User: The target is a DUF1858 domain-containing protein from Katanobacteria.

Target sequence: MTDTVVKAKVGDWEVVLSGLDDEIPIVHLKEWPFFITLPVDFLKKHHCNPEKMAEFGWTVRKICRLTTPQINGLCDWIREQLLTKADSQGDQESL

Starting binder: SEEERRMERDSRIFIRIIKFQIRFIKEKARESEAAREKAKEILREKRREVENQIRKLLKHSDDERLRRRLIDLYDEIERTLKELN

Co-folded model of the target and the binder:
Amino acid sequence: MTDTVVKAKVGDWEVVLSGLDDEIPIVHLKEWPFFITLPVDFLKKHHCNPEKMAEFGWTVRKICRLTTPQINGLCDWIREQLLTKADSQGDQESL
Amino acid sequence: SEEERRMERDSRIFIRIIKFQIRFIKEKARESEAAREKAKEILREKRREVENQIRKLLKHSDDERLRRRLIDLYDEIERTLKELN
Repeated sequence: MTDTVVKAKVGDWEVVLSGLDDEIPIVHLKEWPFFITLPVDFLKKHHCNPEKMAEFGWTVRKICRLTTPQINGLCDWIREQLLTKADSQGDQESL
Repeated sequence: SEEERRMERDSRIFIRIIKFQIRFIKEKARESEAAREKAKEILREKRREVENQIRKLLKHSDDERLRRRLIDLYDEIERTLKELN
């Protein structure tokens, strides 16, 4: 059984989001030879923890040197993928 | 205990992270000789991280199955290093 992954690009960083069906997904940002992999623990089903989201964003800003709009876009993209996936699995009639 | 549960959860996430990183490193290692040499350097660092995680788990948990999974991960890195030589 293959894991579903979703890919994007933020600045020069390739982004891979995996474990969409897991309790805690992971996001991998890579620009060889540099990369970082982080758990996505700021979104639990349909509930976003803004403090954890801010901590995630700060970590990415510091390590990947992305701008605030880029970090906001990354977090929004992650949220959209996880919430869309959850809605598809739980209810095909969601908003 | 709370600390034991946290350590076990952290170790399971750690295994998923390292496995994903190994796959990425192996893909990059095939692109050039320079990338292969850098990949070996990074894998040696990951091997140390796994060893450290095994030590942490041993201090806080009796979960022998999870410990085996971390040891298997260490062995996977060792095999990958041999393949890149």

Reply: Every structure and binding outcome here is predicted by computation, and none is measured.

User: The first step gives the binder leucine in place of Phe20 and glutamate in place of Ala34. What happens?

Reply: Phe20, on the first helix, rests against the target's Val16 and His28, while Ala34, on the second, has no lasting contact. Predicted affinity rises, and this design becomes the reference for comparisons and further edits. Leu20 only grazes the target's Ser18, His28 and Thr37, and Glu34 stays clear, so the contacts don't explain the gain.

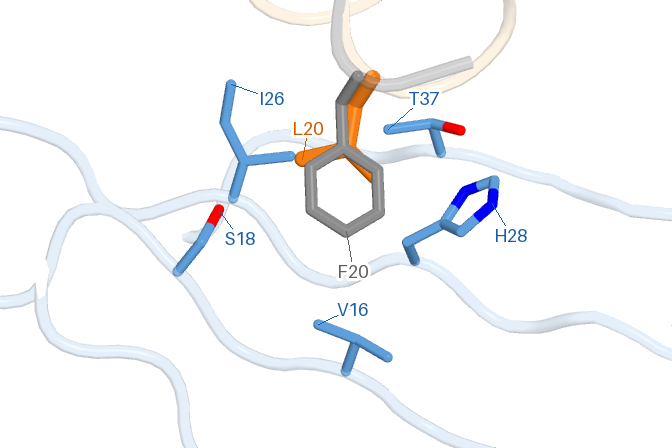
Leucine in place of Phe20 near the target's Val16, Ser18, His28 and Thr37, with the old side chain gray, the new one orange and target residues blue. The close-ups each come from a single predicted structure, whose polar contacts are dashed; the text goes by what most predictions agree on, which may be fewer bonds.

User: What about aspartate in place of Ala39 and lysine in place of Ile42?

Reply: On the second helix, Ala39 brushes the target's Trp32, and Ile42 lies against both Trp32 and Phe35. The design ranks far worse, so the reference stands. No reliable binding arrangement emerges, plausibly because charged groups are costly to bury against aromatic rings.

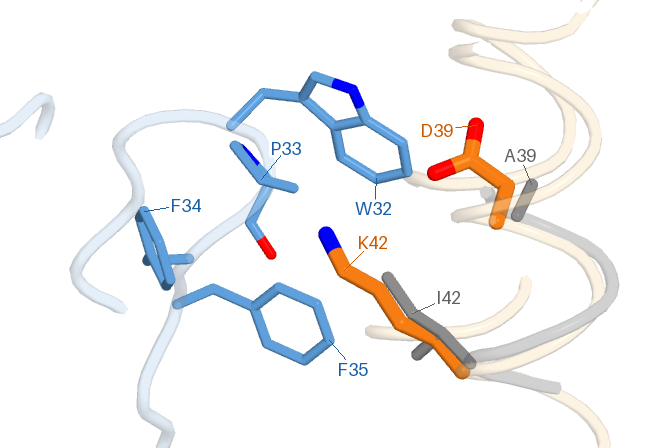
Asp39 and Lys42, overlaid on the earlier pose, by the target's Trp32 and Phe35.

User: And methionine in place of Ala39, with valine in place of Ile42?

Reply: These replace the same residues beside the target's Trp32 and Phe35. Predicted affinity falls sharply, and both edits are dropped. The binder's placement is uncertain, so being nonpolar is evidently not enough. Methionine may crowd a small space, or valine may fall short of the rings.

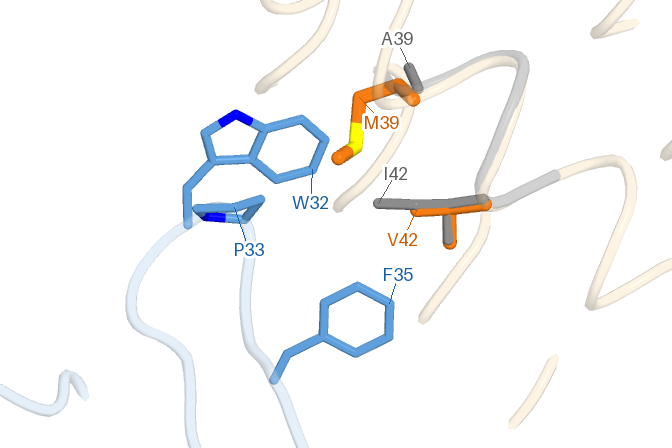
Met39 and Val42, overlaid on the earlier pose, near the target's Trp32, Pro33 and Phe35.

User: How does glutamine in place of Arg16 fare, with leucine in place of Ile17?

Reply: Arg16, on the first helix, forms a salt bridge with the target's Asp22, hydrogen bonds to the backbone of Ile24 and leans on Ile26. Ile17 touches the target's Ile26 and Thr37. The modelled interaction gets much weaker, and the reference is unchanged. There is no dependable complex to inspect, but neutral glutamine cannot form a salt bridge, and leucine's different branching may fit poorly.

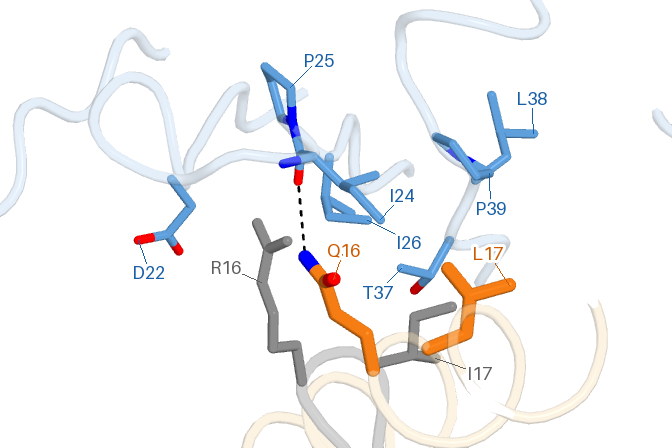
Gln16 and Leu17 with the target's Asp22, Ile24, Ile26 and Thr37.

User: Suppose the binder has isoleucine in place of Lys38 and histidine in place of Ile42.

Reply: Lys38, on the second helix, lies along the target's Trp32 and Pro33, and Ile42 meets Trp32 and Phe35. Predicted affinity is about the same, so the reference stays. Both new residues keep those partners, and His42 adds a hydrogen bond to the backbone of the target's Pro33. The edits may each be neutral, or they may offset one another.

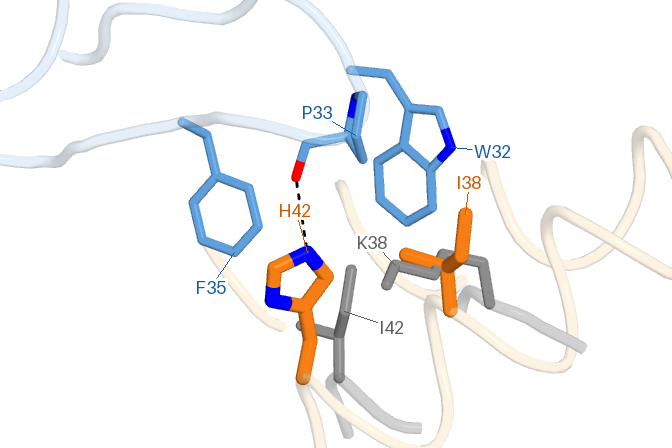
Ile38 and His42 beside the target's Trp32, Pro33 and Phe35.

User: What comes of isoleucine in place of Lys28 and leucine in place of Ala35?

Reply: Lys28 reaches from the first helix onto the target's Trp32, which Ala35 skims from the second. The pair is expected to hurt badly and is discarded. The prediction settles on no clear arrangement. Branched side chains on both helices might leave the tryptophan too little room.

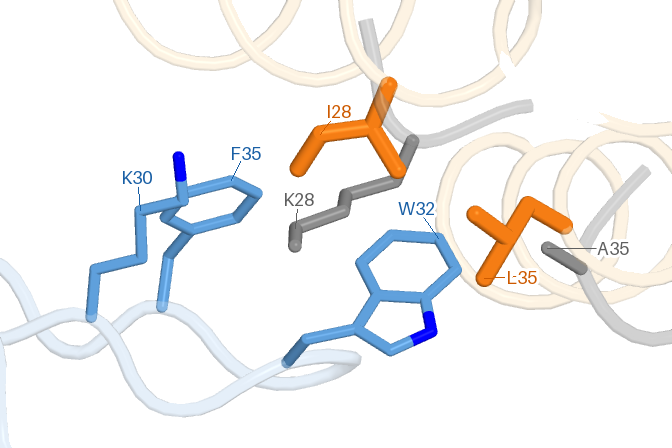
Ile28 and Leu35 with the target's Lys30, Trp32 and Phe35.

User: Next is threonine in place of Ile13, with isoleucine in place of Phe24.

Reply: Both sit on the first helix, Ile13 against the target's Ile24 and Pro39, and Phe24 among its Lys30, Trp32 and Phe35. This ranks far below the reference and is set aside. With no trustworthy docking, I can only infer that isoleucine fails to fill the ring's space, or that polar threonine suits its greasy neighbours poorly.

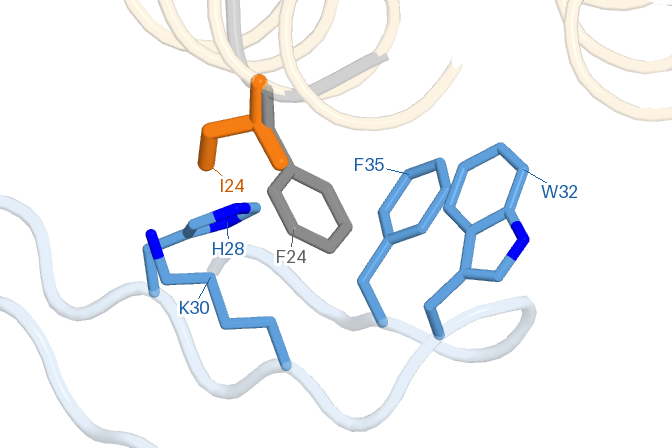
Isoleucine in place of Phe24, overlaid on the earlier pose, near the target's Lys30, Trp32 and Phe35.

User: What about alanine in place of Gln21 and arginine in place of Lys28?

Reply: Gln21, on the first helix, nestles against the target's Phe35 and Thr37 and hydrogen bonds to the threonine. Lys28 covers the target's Trp32. Predicted affinity is much lower, so neither edit is kept. The binder has no well-defined position. Alanine cannot supply that hydrogen bond, although arginine's bulkier tip could also contribute.

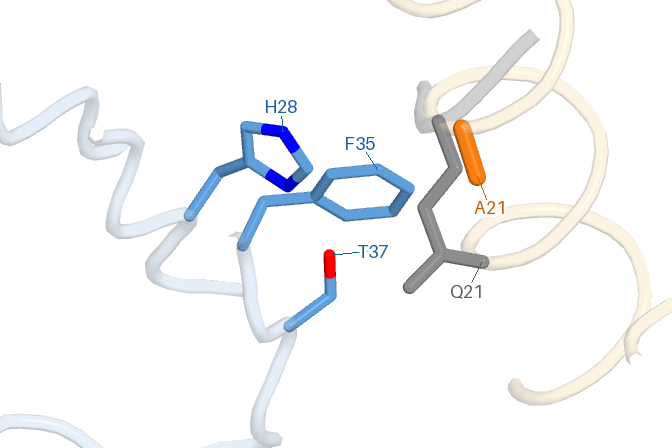
Alanine in place of Gln21 by the target's His28, Phe35 and Thr37.

User: And proline in place of Leu20, with glycine in place of Phe24?

Reply: Leu20 lightly touches the target's Ser18, His28 and Thr37, while Phe24 fits against its Lys30, Trp32 and Phe35. The modelled interaction weakens greatly, and the reference holds. No convincing complex forms. Proline and glycine both tend to destabilize the middle of a helix, and glycine also removes the aromatic packing.

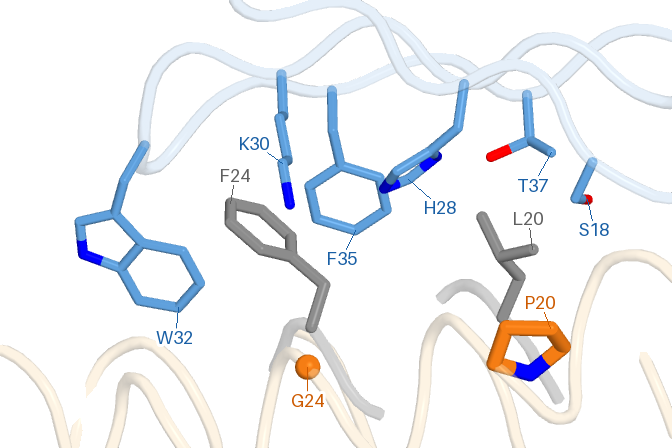
Pro20 and Gly24, overlaid on the earlier pose, with the target's His28, Lys30, Trp32 and Phe35.

User: What happens with asparagine in place of Ala35 and histidine in place of Ile42?

Reply: Ala35 has only glancing contact with the target's Trp32, and Ile42 sits against Trp32 and Phe35. Predicted affinity is higher, and both edits enter the reference. Asn35 packs against Trp32 and hydrogen bonds to it, while His42 keeps both aromatic contacts and bonds to the target's Pro33 backbone. Adding polar partners without losing packing probably helps. His42 brought no net gain alongside Ile38, which points toward Asn35, but neither edit is tested alone.

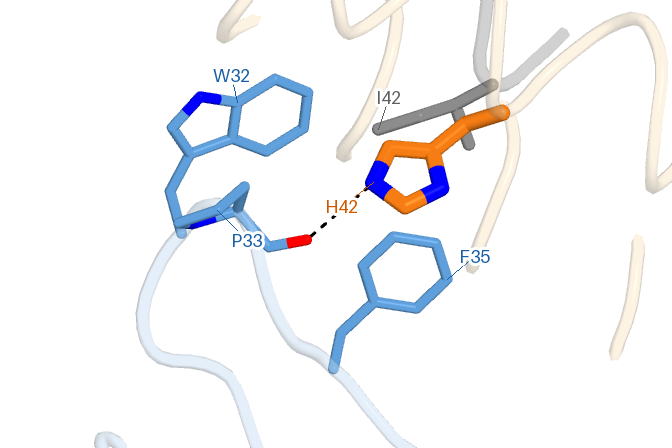
Histidine in place of Ile42 beside the target's Trp32, Pro33 and Phe35.

User: How about asparagine in place of Arg16 and serine in place of Gln21?

Reply: Arg16 engages the target's Asp22, Ile26 and Ile24 backbone, and Gln21 its Phe35 and Thr37. The variant ranks far worse and goes no further. Its binding mode is unresolved. Both replacements are polar but shorter, so they probably miss the original hydrogen-bond partners, and the positive charge is gone too.

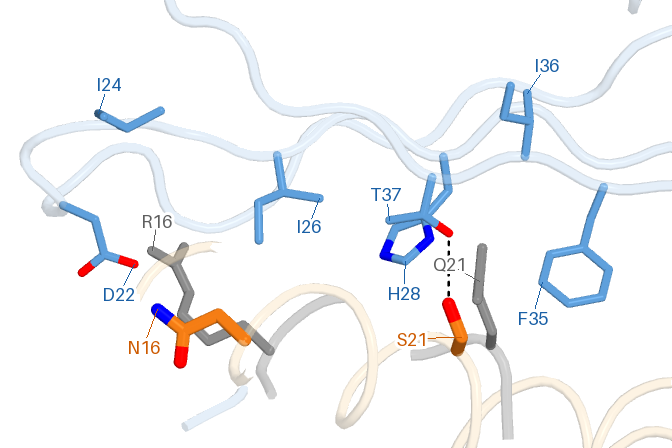
Asn16 and Ser21 with the target's Asp22, Ile24, Phe35 and Thr37.

User: Consider tyrosine in place of Lys28 and leucine in place of Lys38.

Reply: Both lysines flank the target's Trp32, and Lys38 also touches its Pro33. Predicted affinity falls steeply, leaving the reference as it is. Tyr28 still meets Trp32, Leu38 retains only Pro33, and the binder's Phe24 picks up the target's His28. Poorer coverage of the tryptophan may matter, but these modest shifts don't fully explain so large a loss.

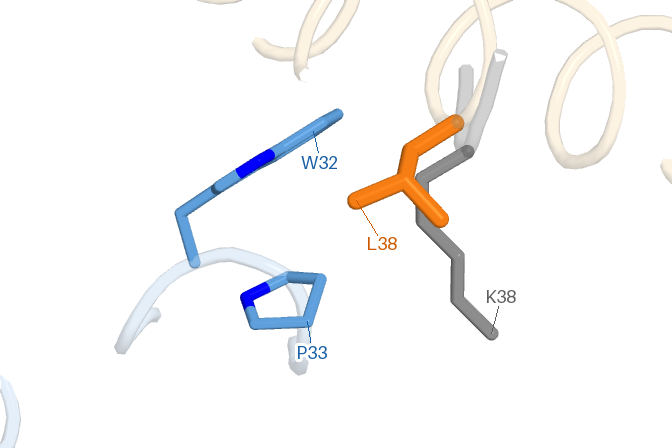
Leucine in place of Lys38 by the target's Trp32 and Pro33.

User: What if tyrosine in place of Lys28 comes with glutamate in place of Ile17?

Reply: Lys28 rests on the target's Trp32, and Ile17 on the strand residues Ile26 and Thr37. The modelled interaction is much weaker, and the edits are left behind. The binder cannot be placed with confidence. Glutamate would bring a charge onto a largely nonpolar patch, though Tyr28 has now appeared in two poor variants and may share the blame.

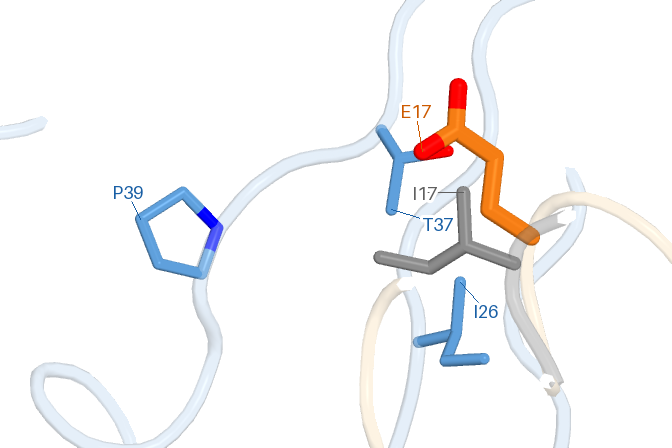
Glutamate in place of Ile17 near the target's Ile26, Thr37 and Pro39.

User: And tyrosine in place of Ile13, with valine in place of Arg16?

Reply: Ile13 touches the target's Ile24, and Arg16 holds its Asp22, Ile26 and Ile24 backbone. Predicted affinity is far lower, so the reference remains. Tyr13 keeps Ile24, reaches the target's Pro39 and hydrogen bonds to its Asp41, but Val16 retains only Ile26. The new contacts apparently cannot make up for arginine's salt bridge and backbone hydrogen bond.

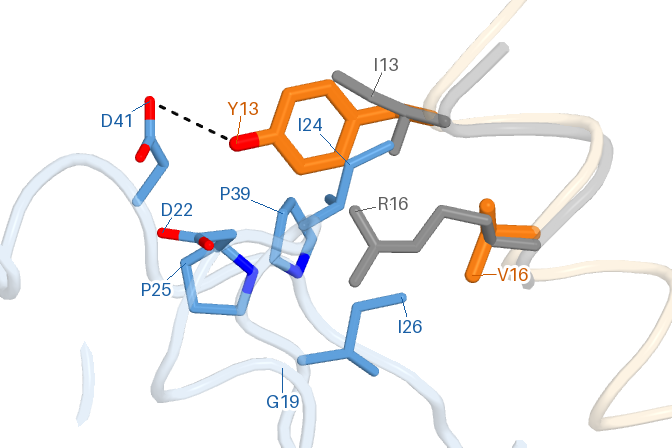
Tyr13 and Val16 with the target's Asp22, Ile24, Ile26, Pro39 and Asp41.

User: What does methionine in place of Gln21 do, with leucine in place of Ile25?

Reply: Both original residues press on the target's Phe35 from the first helix, and Gln21 also bonds to its Thr37. These edits are expected to hurt greatly and are not retained. No reliable pose results. Methionine has roughly glutamine's length but lacks its amide, again suggesting that the hydrogen bond matters, though leucine's shape may count too.

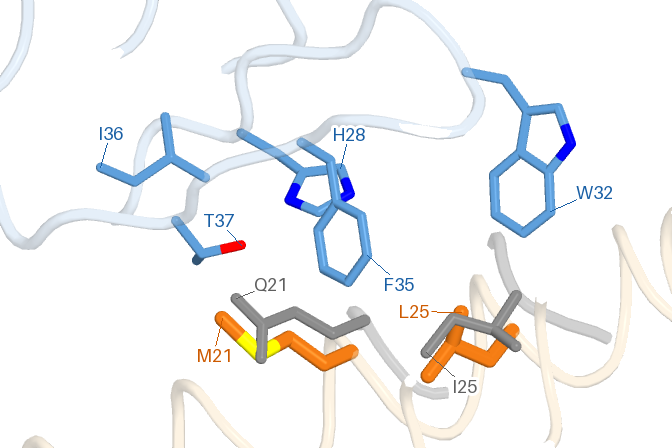
Met21 and Leu25 near the target's Trp32, Phe35 and Thr37.

User: What about arginine in place of Phe24 and tyrosine in place of Ile25?

Reply: Phe24 contacts the target's Lys30, Trp32 and Phe35, and Ile25 shares Phe35. The design ranks much worse, and the reference carries on. The docking is uncertain. Arginine would put a positive charge near the target's Lys30, and tyrosine may be too large for isoleucine's space.

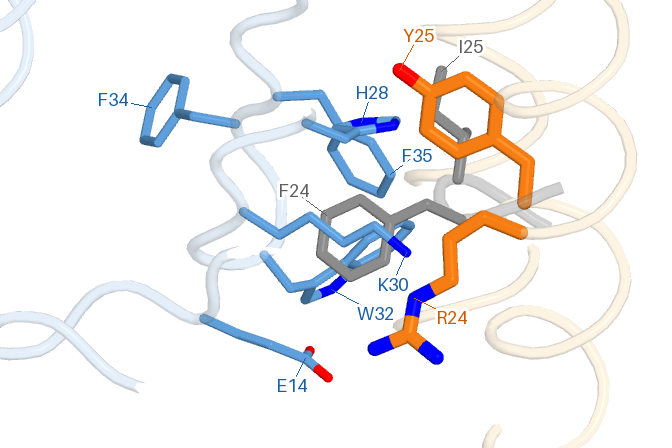
Arg24 and Tyr25 with the target's Lys30, Trp32 and Phe35.

User: Take valine in place of Ile13 and proline in place of Arg30.

Reply: Ile13 lies against the target's Ile24, while Arg30, in the first helix, makes no persistent contact. Predicted affinity rises, making this the new reference. Val13 keeps the nonpolar contact with Ile24, and Pro30 stays off the target. The contacts don't account for the improvement. Proline might alter the helix's local shape, but neither edit can be credited separately.

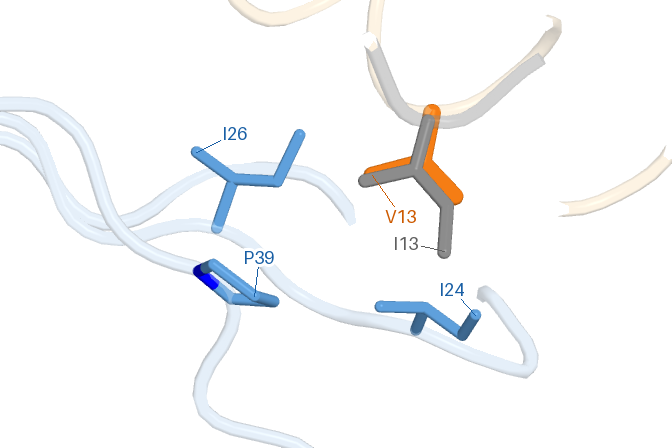
Valine in place of Ile13 by the target's Ile24, Ile26 and Pro39.

User: How does glutamine in place of Lys28 fare, with tyrosine in place of His42?

Reply: Lys28 lies on the target's Trp32, while His42 touches Trp32 and Phe35 and bonds to the Pro33 backbone. The modelled interaction gets far weaker, and neither edit is adopted. The complex is poorly determined. Tyrosine may be too long to reproduce histidine's fit, and glutamine offers the tryptophan less hydrocarbon and no charge.

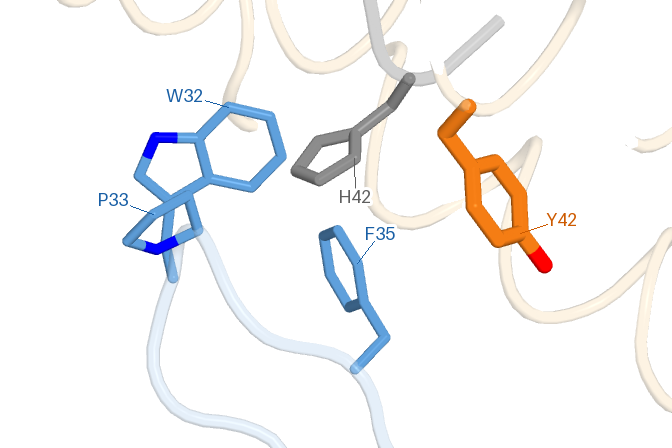
Tyrosine in place of His42 near the target's Trp32, Pro33 and Phe35.

User: Which design is best overall?

Reply: The one carrying Val13, Leu20, Pro30, Glu34, Asn35 and His42. It ranks far better than the start, with a confidently predicted interface.

Final binder: SEEERRMERDSRVFIRIIKLQIRFIKEKAPESEENREKAKEHLREKRREVENQIRKLLKHSDDERLRRRLIDLYDEIERTLKELN

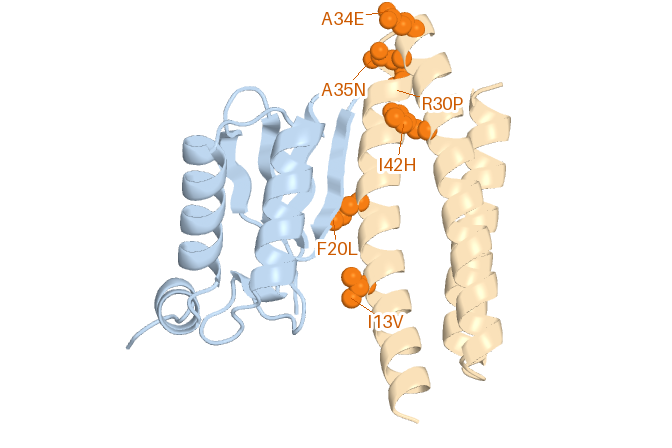
The final complex, with the target pale blue, the binder pale orange and side chains that differ from the start as orange spheres.

User: So what does this target want from a binder?

Reply: The predictions favor close packing around the target's Trp32 and Phe35. The binder supplies aromatic Phe24, branched Ile25 and the long chains of Lys28, Lys38 and Lys46, with Asn35 and His42 adding hydrogen bonds to Trp32 and the Pro33 backbone.

Along the target's strands, they favor nonpolar Ile17 against Ile26 and Thr37, and Gln21's amide bonded to Thr37. At the target's acidic loop, the binder's Arg16 pairs with Asp22 and its Arg9 with Glu23, while compact, nonpolar Val13 covers Ile24. Binder position 20 does not need an aromatic ring.

Because the edits come in pairs, individual requirements remain inferences. Still, the predictions argue against replacing the binder's Arg16, Gln21, Phe24 or Lys28, putting charge at positions 17 or 42, enlarging Ala39, or placing proline or glycine in the middle of the first helix's binding face.